Client: The target is a pentatricopeptide repeat-containing protein from Ceratopteris richardii: MVDAGQVEKAFSVFEDGKKIYKDLMMSIMIDGLGRARKFEEAMNLLKEMKNRGIQPDVVVFNSLIARLCKGGEGEEALDLYQNMASYGCKPNRITRDILNTS

The starting binder is a nanobody, numbered sequentially along its chain: QVQLVESGGGVVQAGGSLRLSCAASGSLFGISNVAWYRQAPGNVRRLVAAISAGDGATNYEDSVRGRFTISRDNAENTVSLQMNSLKPEDTAIYYCNVRQRTSSSWRVKSSWGQGTQVTVSS

Predicted structure:
């Protein structure tokens, strides 16, 4: 017979996994919206992540910045780069390389 | 309508220093993201340095990091670029850029100065 305390512990681990999955799913959606050049929708979802206390990964920002640069929106890419700190995200060398080669 | 005036350009020997300034008509720098770009002949305009309106965070192109310093002067309503240890590769027209938010969640409106020439001779 499975102990009741072991069942509660297993459920808590499962719920933590669901939270991590939701964060990944939002990041995948933002990347997909950026590839589709739906930048208003991508930016709104990014803002929703912040409003929910979800800290986006630097990979999410690098993807969007690269898409903005490639699409001729270099000024919007720079603005997003400068605002990364407001999302709790620190730019890395890849971020700076994208801006310097665009 | 915002007008931007760059100043401080000129001719300098390699290893020398220059200080560029950007002043706006009106008090936009306290609430705006500001960047310096440069354009060498035959090349696209490239980011050099940026300073954020909010926390004042600075960002630099790798080739100028440690040599150039962007700063904001709230009292003078200007943004400056101190350029030290200048190299011939730094020769370019330098442009001040101010970005303002629009009604869109992601679009910005840029204002550009006319540019100031920096020439670094050996």
């Amino acid at each position: 017979m499975v102990d009741a305390g072991q069942v509660e512990k297993a459920f808590s681990v499962f719920e933590d996994g669901k939270k991590i999955y939701k964060d990944l799913m939002m990041s995948i959606m933002i990347d997909g919206l950026g590839r589709a050049r739906k930048f208003e929708e991508a930016m709104n979802l990014l803002k929703e992540m912040k409003n929910r206390g979800i800290q986006p990964d630097v990979v999410v920002f690098n993807s969007l910045i690269a898409r903005l640069c490639k699409g001729g929106e270099g000024e919007e890419a720079l603005d997003l780069y400068q605002n990364m700190a407001s999302y709790g995200c620190k730019p890395n060398r890849i971020t700076r390389d994208i801006l310097n080669t665009s | 309508q915002v007008q931007l005036v760059e100043s401080g350009g000129g001719v300098v020997q390699a290893g020398g220093s220059l200080r560029l300034s950007c002043a706006a008509s009106g008090s936009l720098f306290g609430i705006s993201n500001v960047a310096w770009y440069r354009q060498a002949p035959g090349n696209v305009r490239r980011l050099v340095a940026a300073i954020s309106a909010g926390d004042g965070a600075t960002n630099y192109e790798d080739s100028v990091r440690g040599r150039f310093t962007i700063s904001r002067d709230n009292a003078e309503n200007t943004v400056s670029l101190q350029m030290n240890s200048l190299k011939p590769e730094d020769t370019a027209i330098y442009y001040c850029n101010v970005r303002q938010r629009t009604s869109s969640s992601w679009r910005v409106k840029s204002s550009w100065g006319q540019g100031t020439q920096v020439t670094v001779s050996s």

Consultant: Every structure and binding effect here is computed rather than measured.

Client: The first round is G54E in the binder's CDR2, where glycine has no stable contact with the target. What happens?

Consultant: The swap is expected to enhance affinity. E54 forms a salt bridge with target K50, which probably explains the gain, although contacts also shift elsewhere. This design becomes the template, the best so far and the base for further swaps.

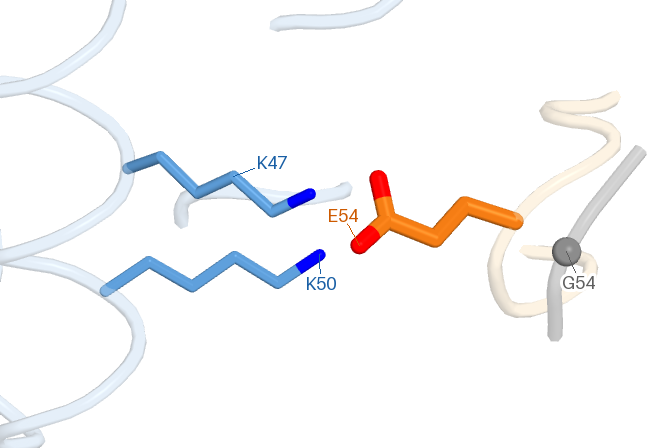
G54E near target K47 and K50, with the old binder laid onto the new pose; the old side chain is gray, the new one orange and target residues blue. In every panel, a dashed line is a polar contact in that particular model; a bond that most other predictions lack is treated as absent in the text.

Client: What about R99M in CDR3? The arginine forms a salt bridge with target E75, hydrogen-bonds to its backbone and to Q82, and rests against L78 and D79.

Consultant: That is expected to reduce affinity sharply. No reliable pose emerges, but methionine cannot replace arginine's polar bonds, which this template may depend on.

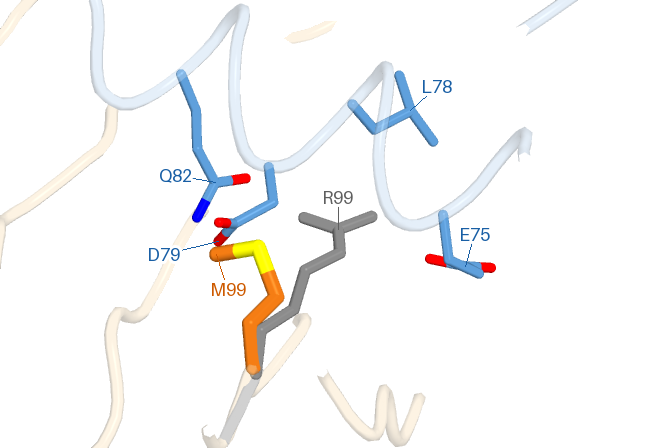
R99M laid onto the earlier pose, with target E75, L78, D79 and Q82.

Client: Also in CDR3, R101F replaces an arginine that pairs with target D79.

Consultant: Expect reduced affinity. The variant's placement is uncertain, though the likely cost is losing a positive partner for an acidic patch.

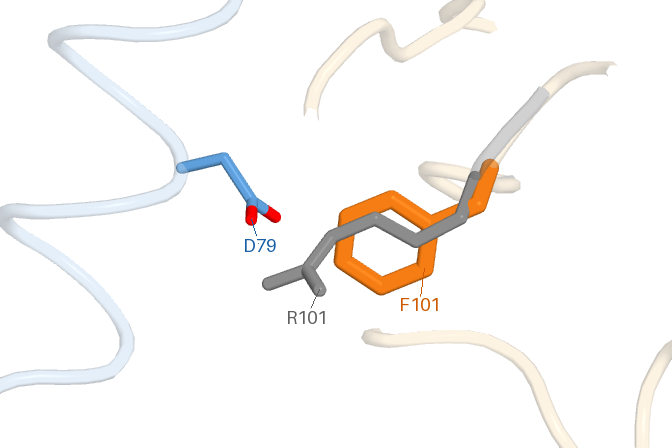
R101F beside target D79.

Client: And V108H? This CDR3 valine lies against target E75, E76 and D79, with its backbone hydrogen-bonded to E76.

Consultant: Predicted affinity stays about the same. Histidine keeps the backbone bond and adds hydrogen bonds to E76 and D79, but losses elsewhere, including binder R99's contact with target L78, may offset them. The template keeps valine.

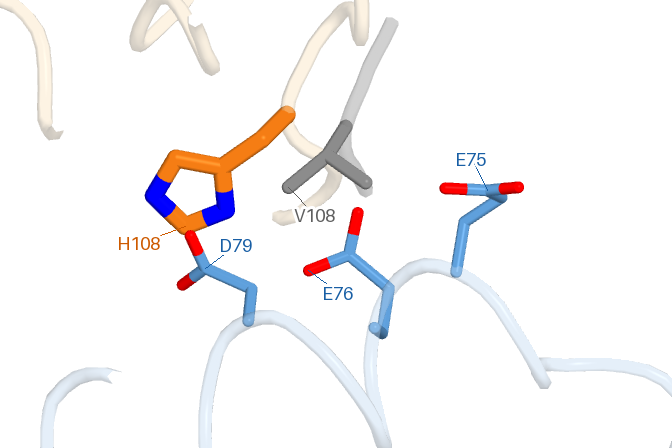
V108H with target E75, E76 and D79.

Client: D55N changes a CDR2 aspartate that forms a salt bridge with target K50 and both touches and hydrogen-bonds to S86.

Consultant: Affinity is expected to hold level, so the template stands. Asparagine loses the salt bridge but stays against S86, bonding to its backbone. The charge seems dispensable here, perhaps because binder E54 already pairs with K50.

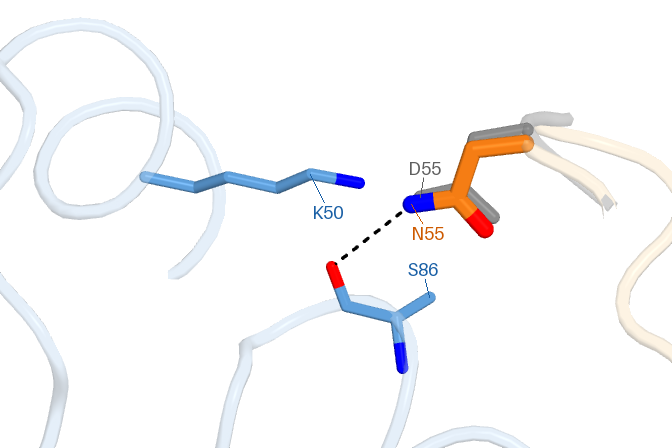
D55N with target K50 and S86.

Client: How does A50L fare? The alanine, in CDR2, sits against target Q82.

Consultant: It is expected to reduce affinity greatly. There is no trustworthy pose to inspect, but leucine is plausibly too large for the space beside the target helix.

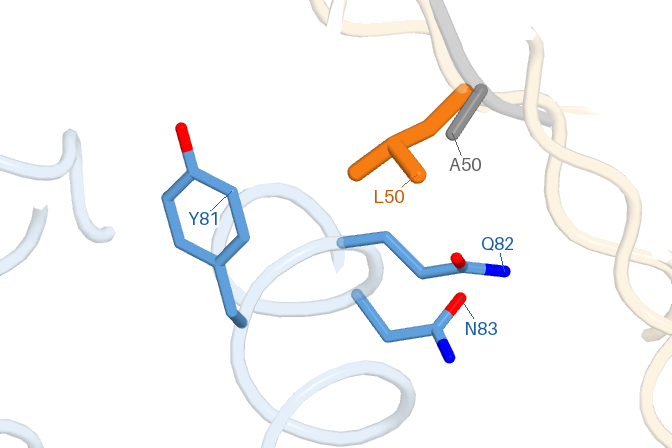
A50L laid onto the earlier pose, with target Y81, Q82 and N83.

Client: In CDR1, N33S shortens a side chain that hydrogen-bonds to target D79.

Consultant: This one is expected to enhance affinity. S33 bonds to target Q82 instead, while neighbouring binder S32 gains bonds to D79 and N83. The smaller residue probably lets the loop settle against the helix. The template now carries G54E/N33S.

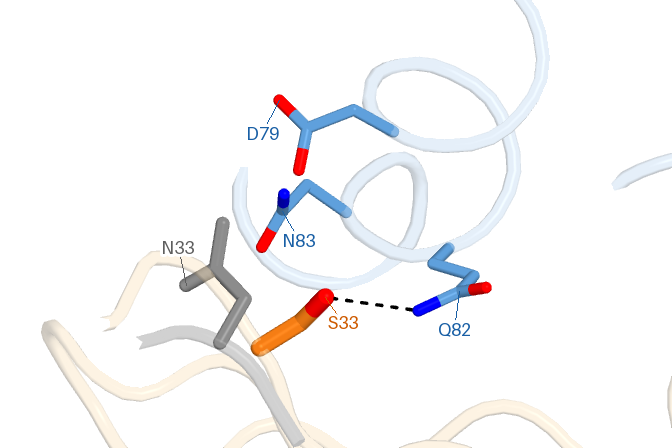
N33S with target D79, Q82 and N83.

Client: What does V108H do on this template? Valine still touches target E75, E76 and D79.

Consultant: It is expected to leave affinity essentially unchanged. Histidine adds a side-chain bond to E76, while binder R107 loses its salt bridge to that residue, possibly an even trade. The swap is not kept in this round.

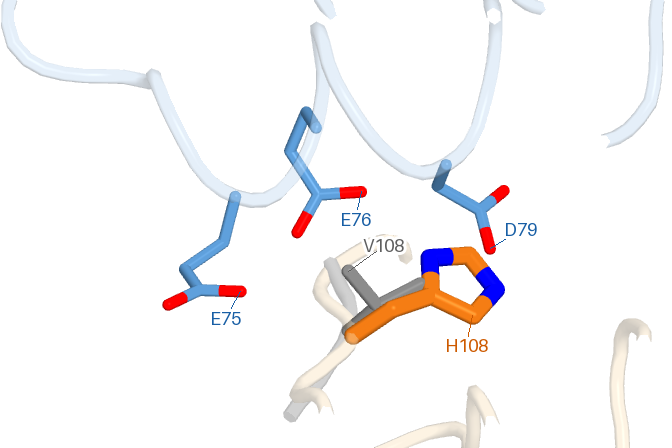
V108H beside target E75, E76 and D79.

Client: Next is T58P in CDR2, where threonine only grazes target A85.

Consultant: Reduced affinity is the prediction. Proline makes no lasting contact, and binder D55 loses its salt bridge to target K50 and its hydrogen bond to S86. Proline's constrained backbone may distort the loop.

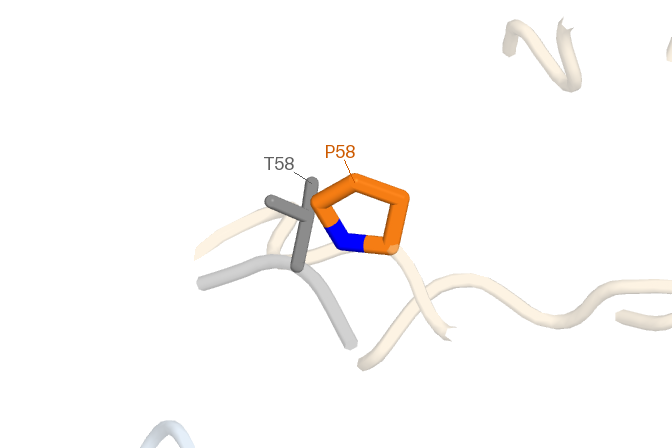
T58P, with no target residue close enough to be drawn.

Client: S52D/S105K changes two binder serines. S52 in CDR2 hydrogen-bonds to target N83, and S105 in CDR3 to N44.

Consultant: Together they are expected to reduce affinity severely. Both bonds disappear: D52 rests on target S86, and K105 finds no steady partner. Binder E54 also loses its salt bridge to K50. Charged residues may fit these sites poorly, but neither swap can be blamed alone.

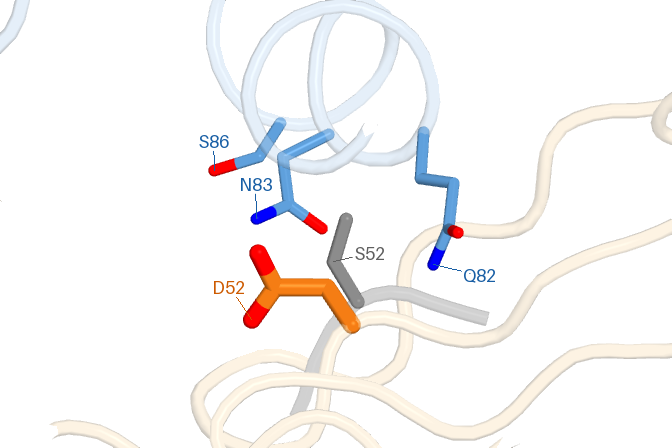
S52D with target Q82, N83 and S86.

Client: What about R99M/V108H? R99 bonds to target E75 and Q82 and lies against L78 and D79, while V108 touches E75, E76 and D79.

Consultant: The pair is expected to enhance affinity. M99 keeps the packing against L78 and D79, while H108 touches E76 and D79 and bonds to E76 through both backbone and side chain.

V108H alone is neutral on this template, which points to methionine or the combination. R99M alone fares badly, but on the template without N33S. Perhaps S33's bond to Q82, or histidine's to E76, makes arginine's polar bonds dispensable; the contacts don't settle which. The template becomes G54E/N33S/R99M/V108H.

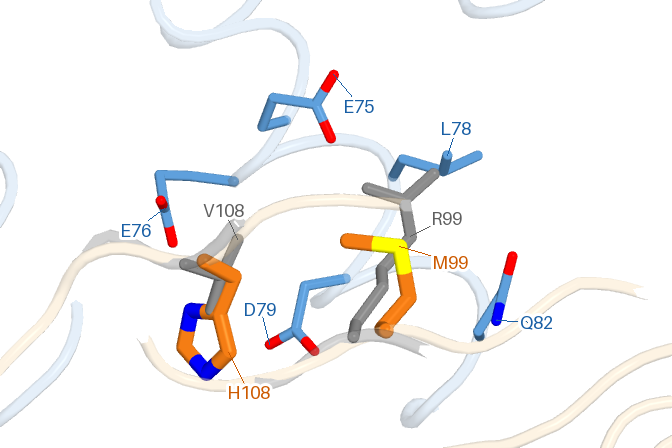
R99M/V108H with target E75, E76, L78, D79 and Q82.

Client: Then comes D55T/W106P. D55 engages target K50 and S86, and W106 in CDR3 lies across F39, E40, E73 and E76.

Consultant: These swaps are expected to reduce affinity. T55 keeps a hydrogen bond to S86 but loses the salt bridge, and P106 merely brushes E76. Losing tryptophan's broad surface is a likely cause, since D55N tolerates losing the charge, but this round doesn't separate the two.

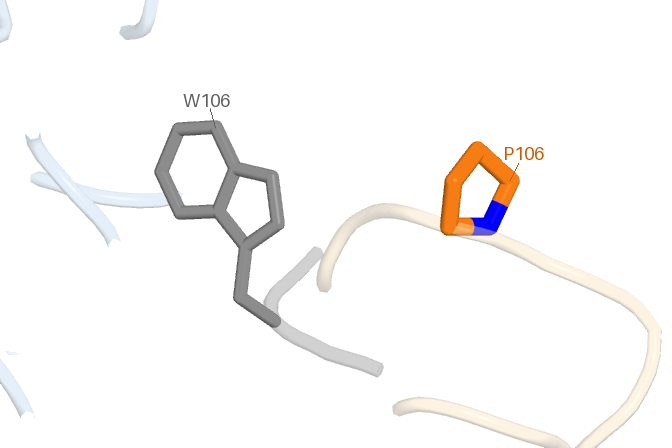
W106P, with the old binder laid onto the new pose and no target residue close enough to be drawn.

Client: And D55E/M99Y? D55 has those same partners, and M99 rests against target L78 and D79.

Consultant: A large reduction in affinity is expected, and the binder cannot be placed with confidence. Tyrosine might crowd the helix, or the longer glutamate might fit poorly by S86; their effects can't be told apart.

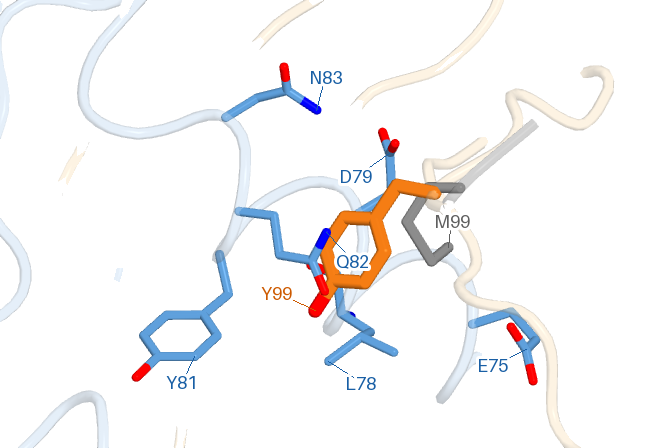
M99Y laid onto the earlier pose, with target E75, L78, D79, Y81, Q82 and N83.

Client: S33A removes the CDR1 hydroxyl that bonds to target Q82. What follows?

Consultant: It is expected to reduce affinity steeply, with no dependable pose. Given that serine also beats asparagine, this position seems to need hydrogen bonding as well as small size.

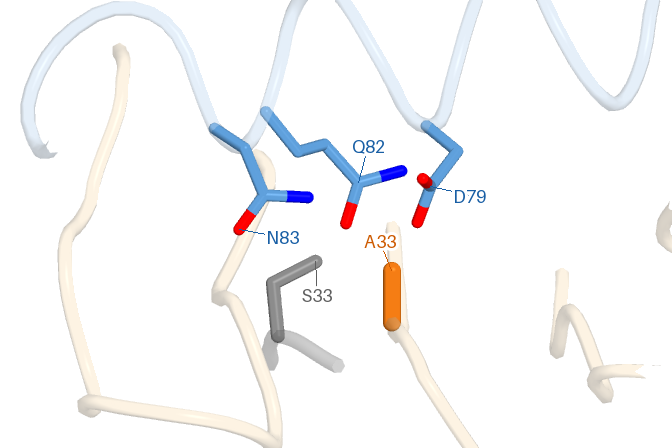
S33A with target D79, Q82 and N83.

Client: T58V returns to the CDR2 threonine that lightly touches target A85.

Consultant: No real change in affinity is expected, and threonine stays. Valine makes the same glancing contact. It has threonine's branched shape without the hydroxyl, so shape and backbone geometry probably matter more here than polarity.

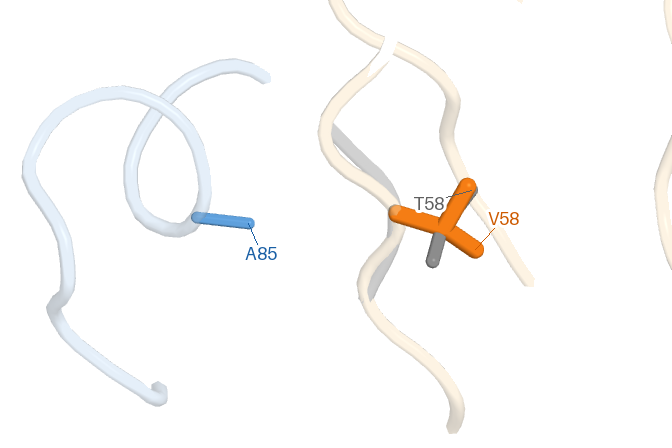
T58V beside target A85.

Client: Next door, N59L replaces an asparagine that sits against target P91.

Consultant: Leucine is expected to reduce affinity substantially. The pose is unresolved, and the old contact doesn't explain so large an effect. A bulkier, nonpolar residue may simply fit this edge badly.

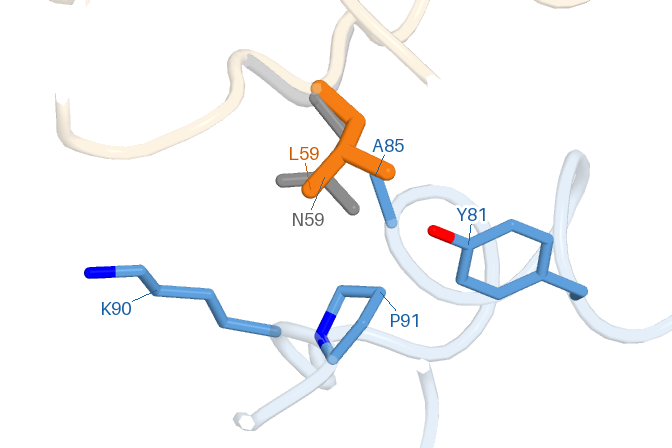
N59L laid onto the earlier pose, with target Y81, A85, K90 and P91.

Client: What of A35G/T58R? Binder A35 in CDR1 scarcely reaches target Q82, and T58 only skims A85.

Consultant: The prediction is much reduced affinity, without a credible pose. Glycine could loosen the support for CDR1, or arginine could be too bulky near A85. Either or both may be responsible.

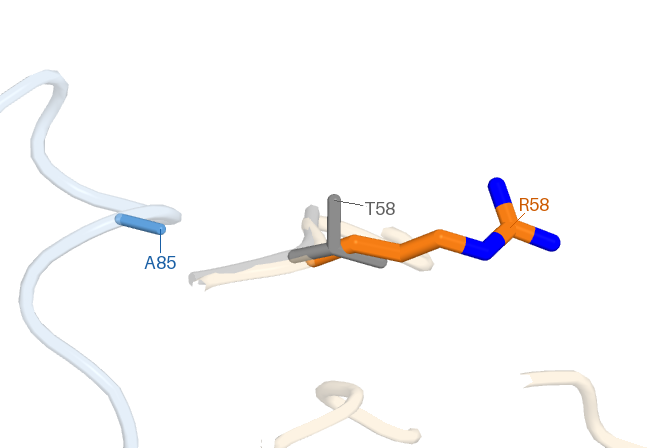
T58R laid onto the earlier pose, with target A85.

Client: In S32D/S105G, the CDR1 serine hydrogen-bonds to target D79 and N83, and the CDR3 serine now bonds to E40.

Consultant: This combination is expected to reduce affinity heavily. New contacts can't be read reliably. Aspartate would probably be repelled by D79, and glycine removes a hydroxyl while making the loop more flexible, but neither effect is isolated.

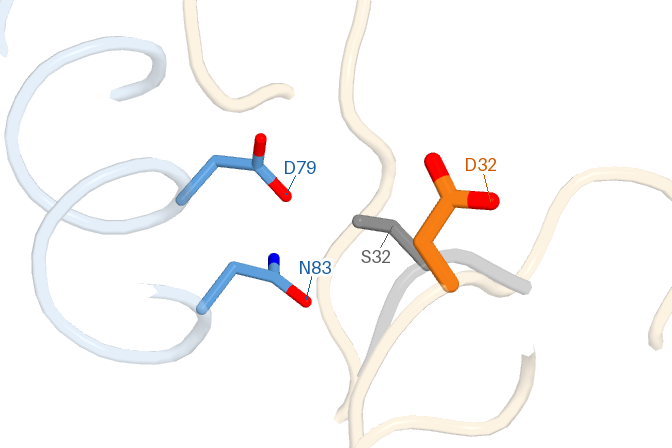
S32D laid onto the earlier pose, with target D79 and N83.

Client: How about S110Y? This CDR3 serine hydrogen-bonds to target E75 through both backbone and side chain.

Consultant: Tyrosine is expected to reduce affinity. It lies against E75 and L78 but loses both bonds, and the added packing apparently doesn't make up for them.

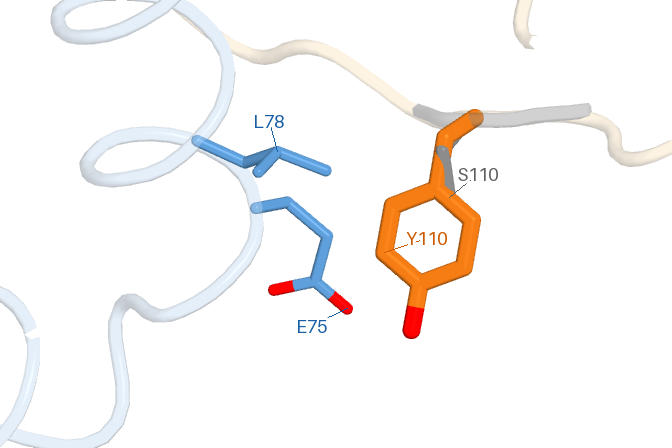
S110Y with target E75 and L78.

Client: Which design comes out best overall?

Consultant: The template carrying N33S/G54E/R99M/V108H. Its modelled interface is confident, and the swaps together are expected to enhance affinity greatly over the start. Its sequence is: QVQLVESGGGVVQAGGSLRLSCAASGSLFGISSVAWYRQAPGNVRRLVAAISAEDGATNYEDSVRGRFTISRDNAENTVSLQMNSLKPEDTAIYYCNVMQRTSSSWRHKSSWGQGTQVTVSS

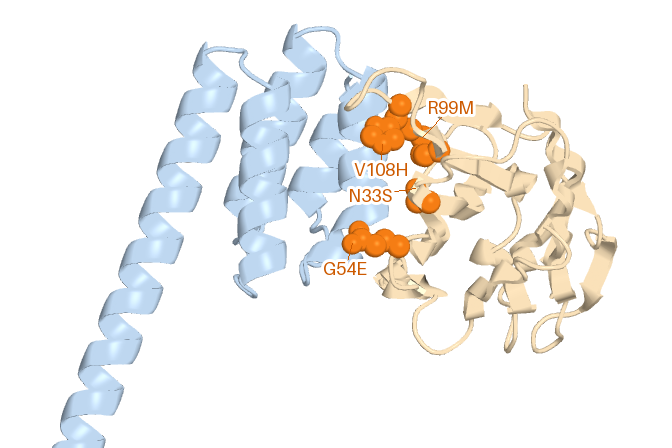
The whole final complex, with the target pale blue, the binder pale orange and the side chains that differ from the start as orange spheres.

Client: So what does this target want from a binder?

Consultant: The predictions favor a close fit along the target helix from E75 to S86. Around target D79, Q82 and N83, that means small binder residues: hydrogen-bonding serines at 32, 33 and 52, and alanine at 50. Binder Y37 and N97 add hydrogen bonds to Q82.

In CDR3, they favor methionine at 99 against target L78 and D79, though only shown alongside binder S33 and H108, with the histidine bonding to target E76. Binder W106 supplies a broad aromatic face by target F39 and E40, R107 pairs with target E73, and S110 bonds to target E75. Arginine is preferred to phenylalanine at 101. In CDR2, glutamate at 54 reaches target K50, while the charge at 55 and the hydroxyl at 58 appear optional.

They disfavor leucine at binder positions 50 and 59, proline at 58, alanine at 33 and tyrosine at 110. Aspartate at 32 or 52, tyrosine at 99 and proline at 106 also look risky, although that evidence comes only from paired swaps.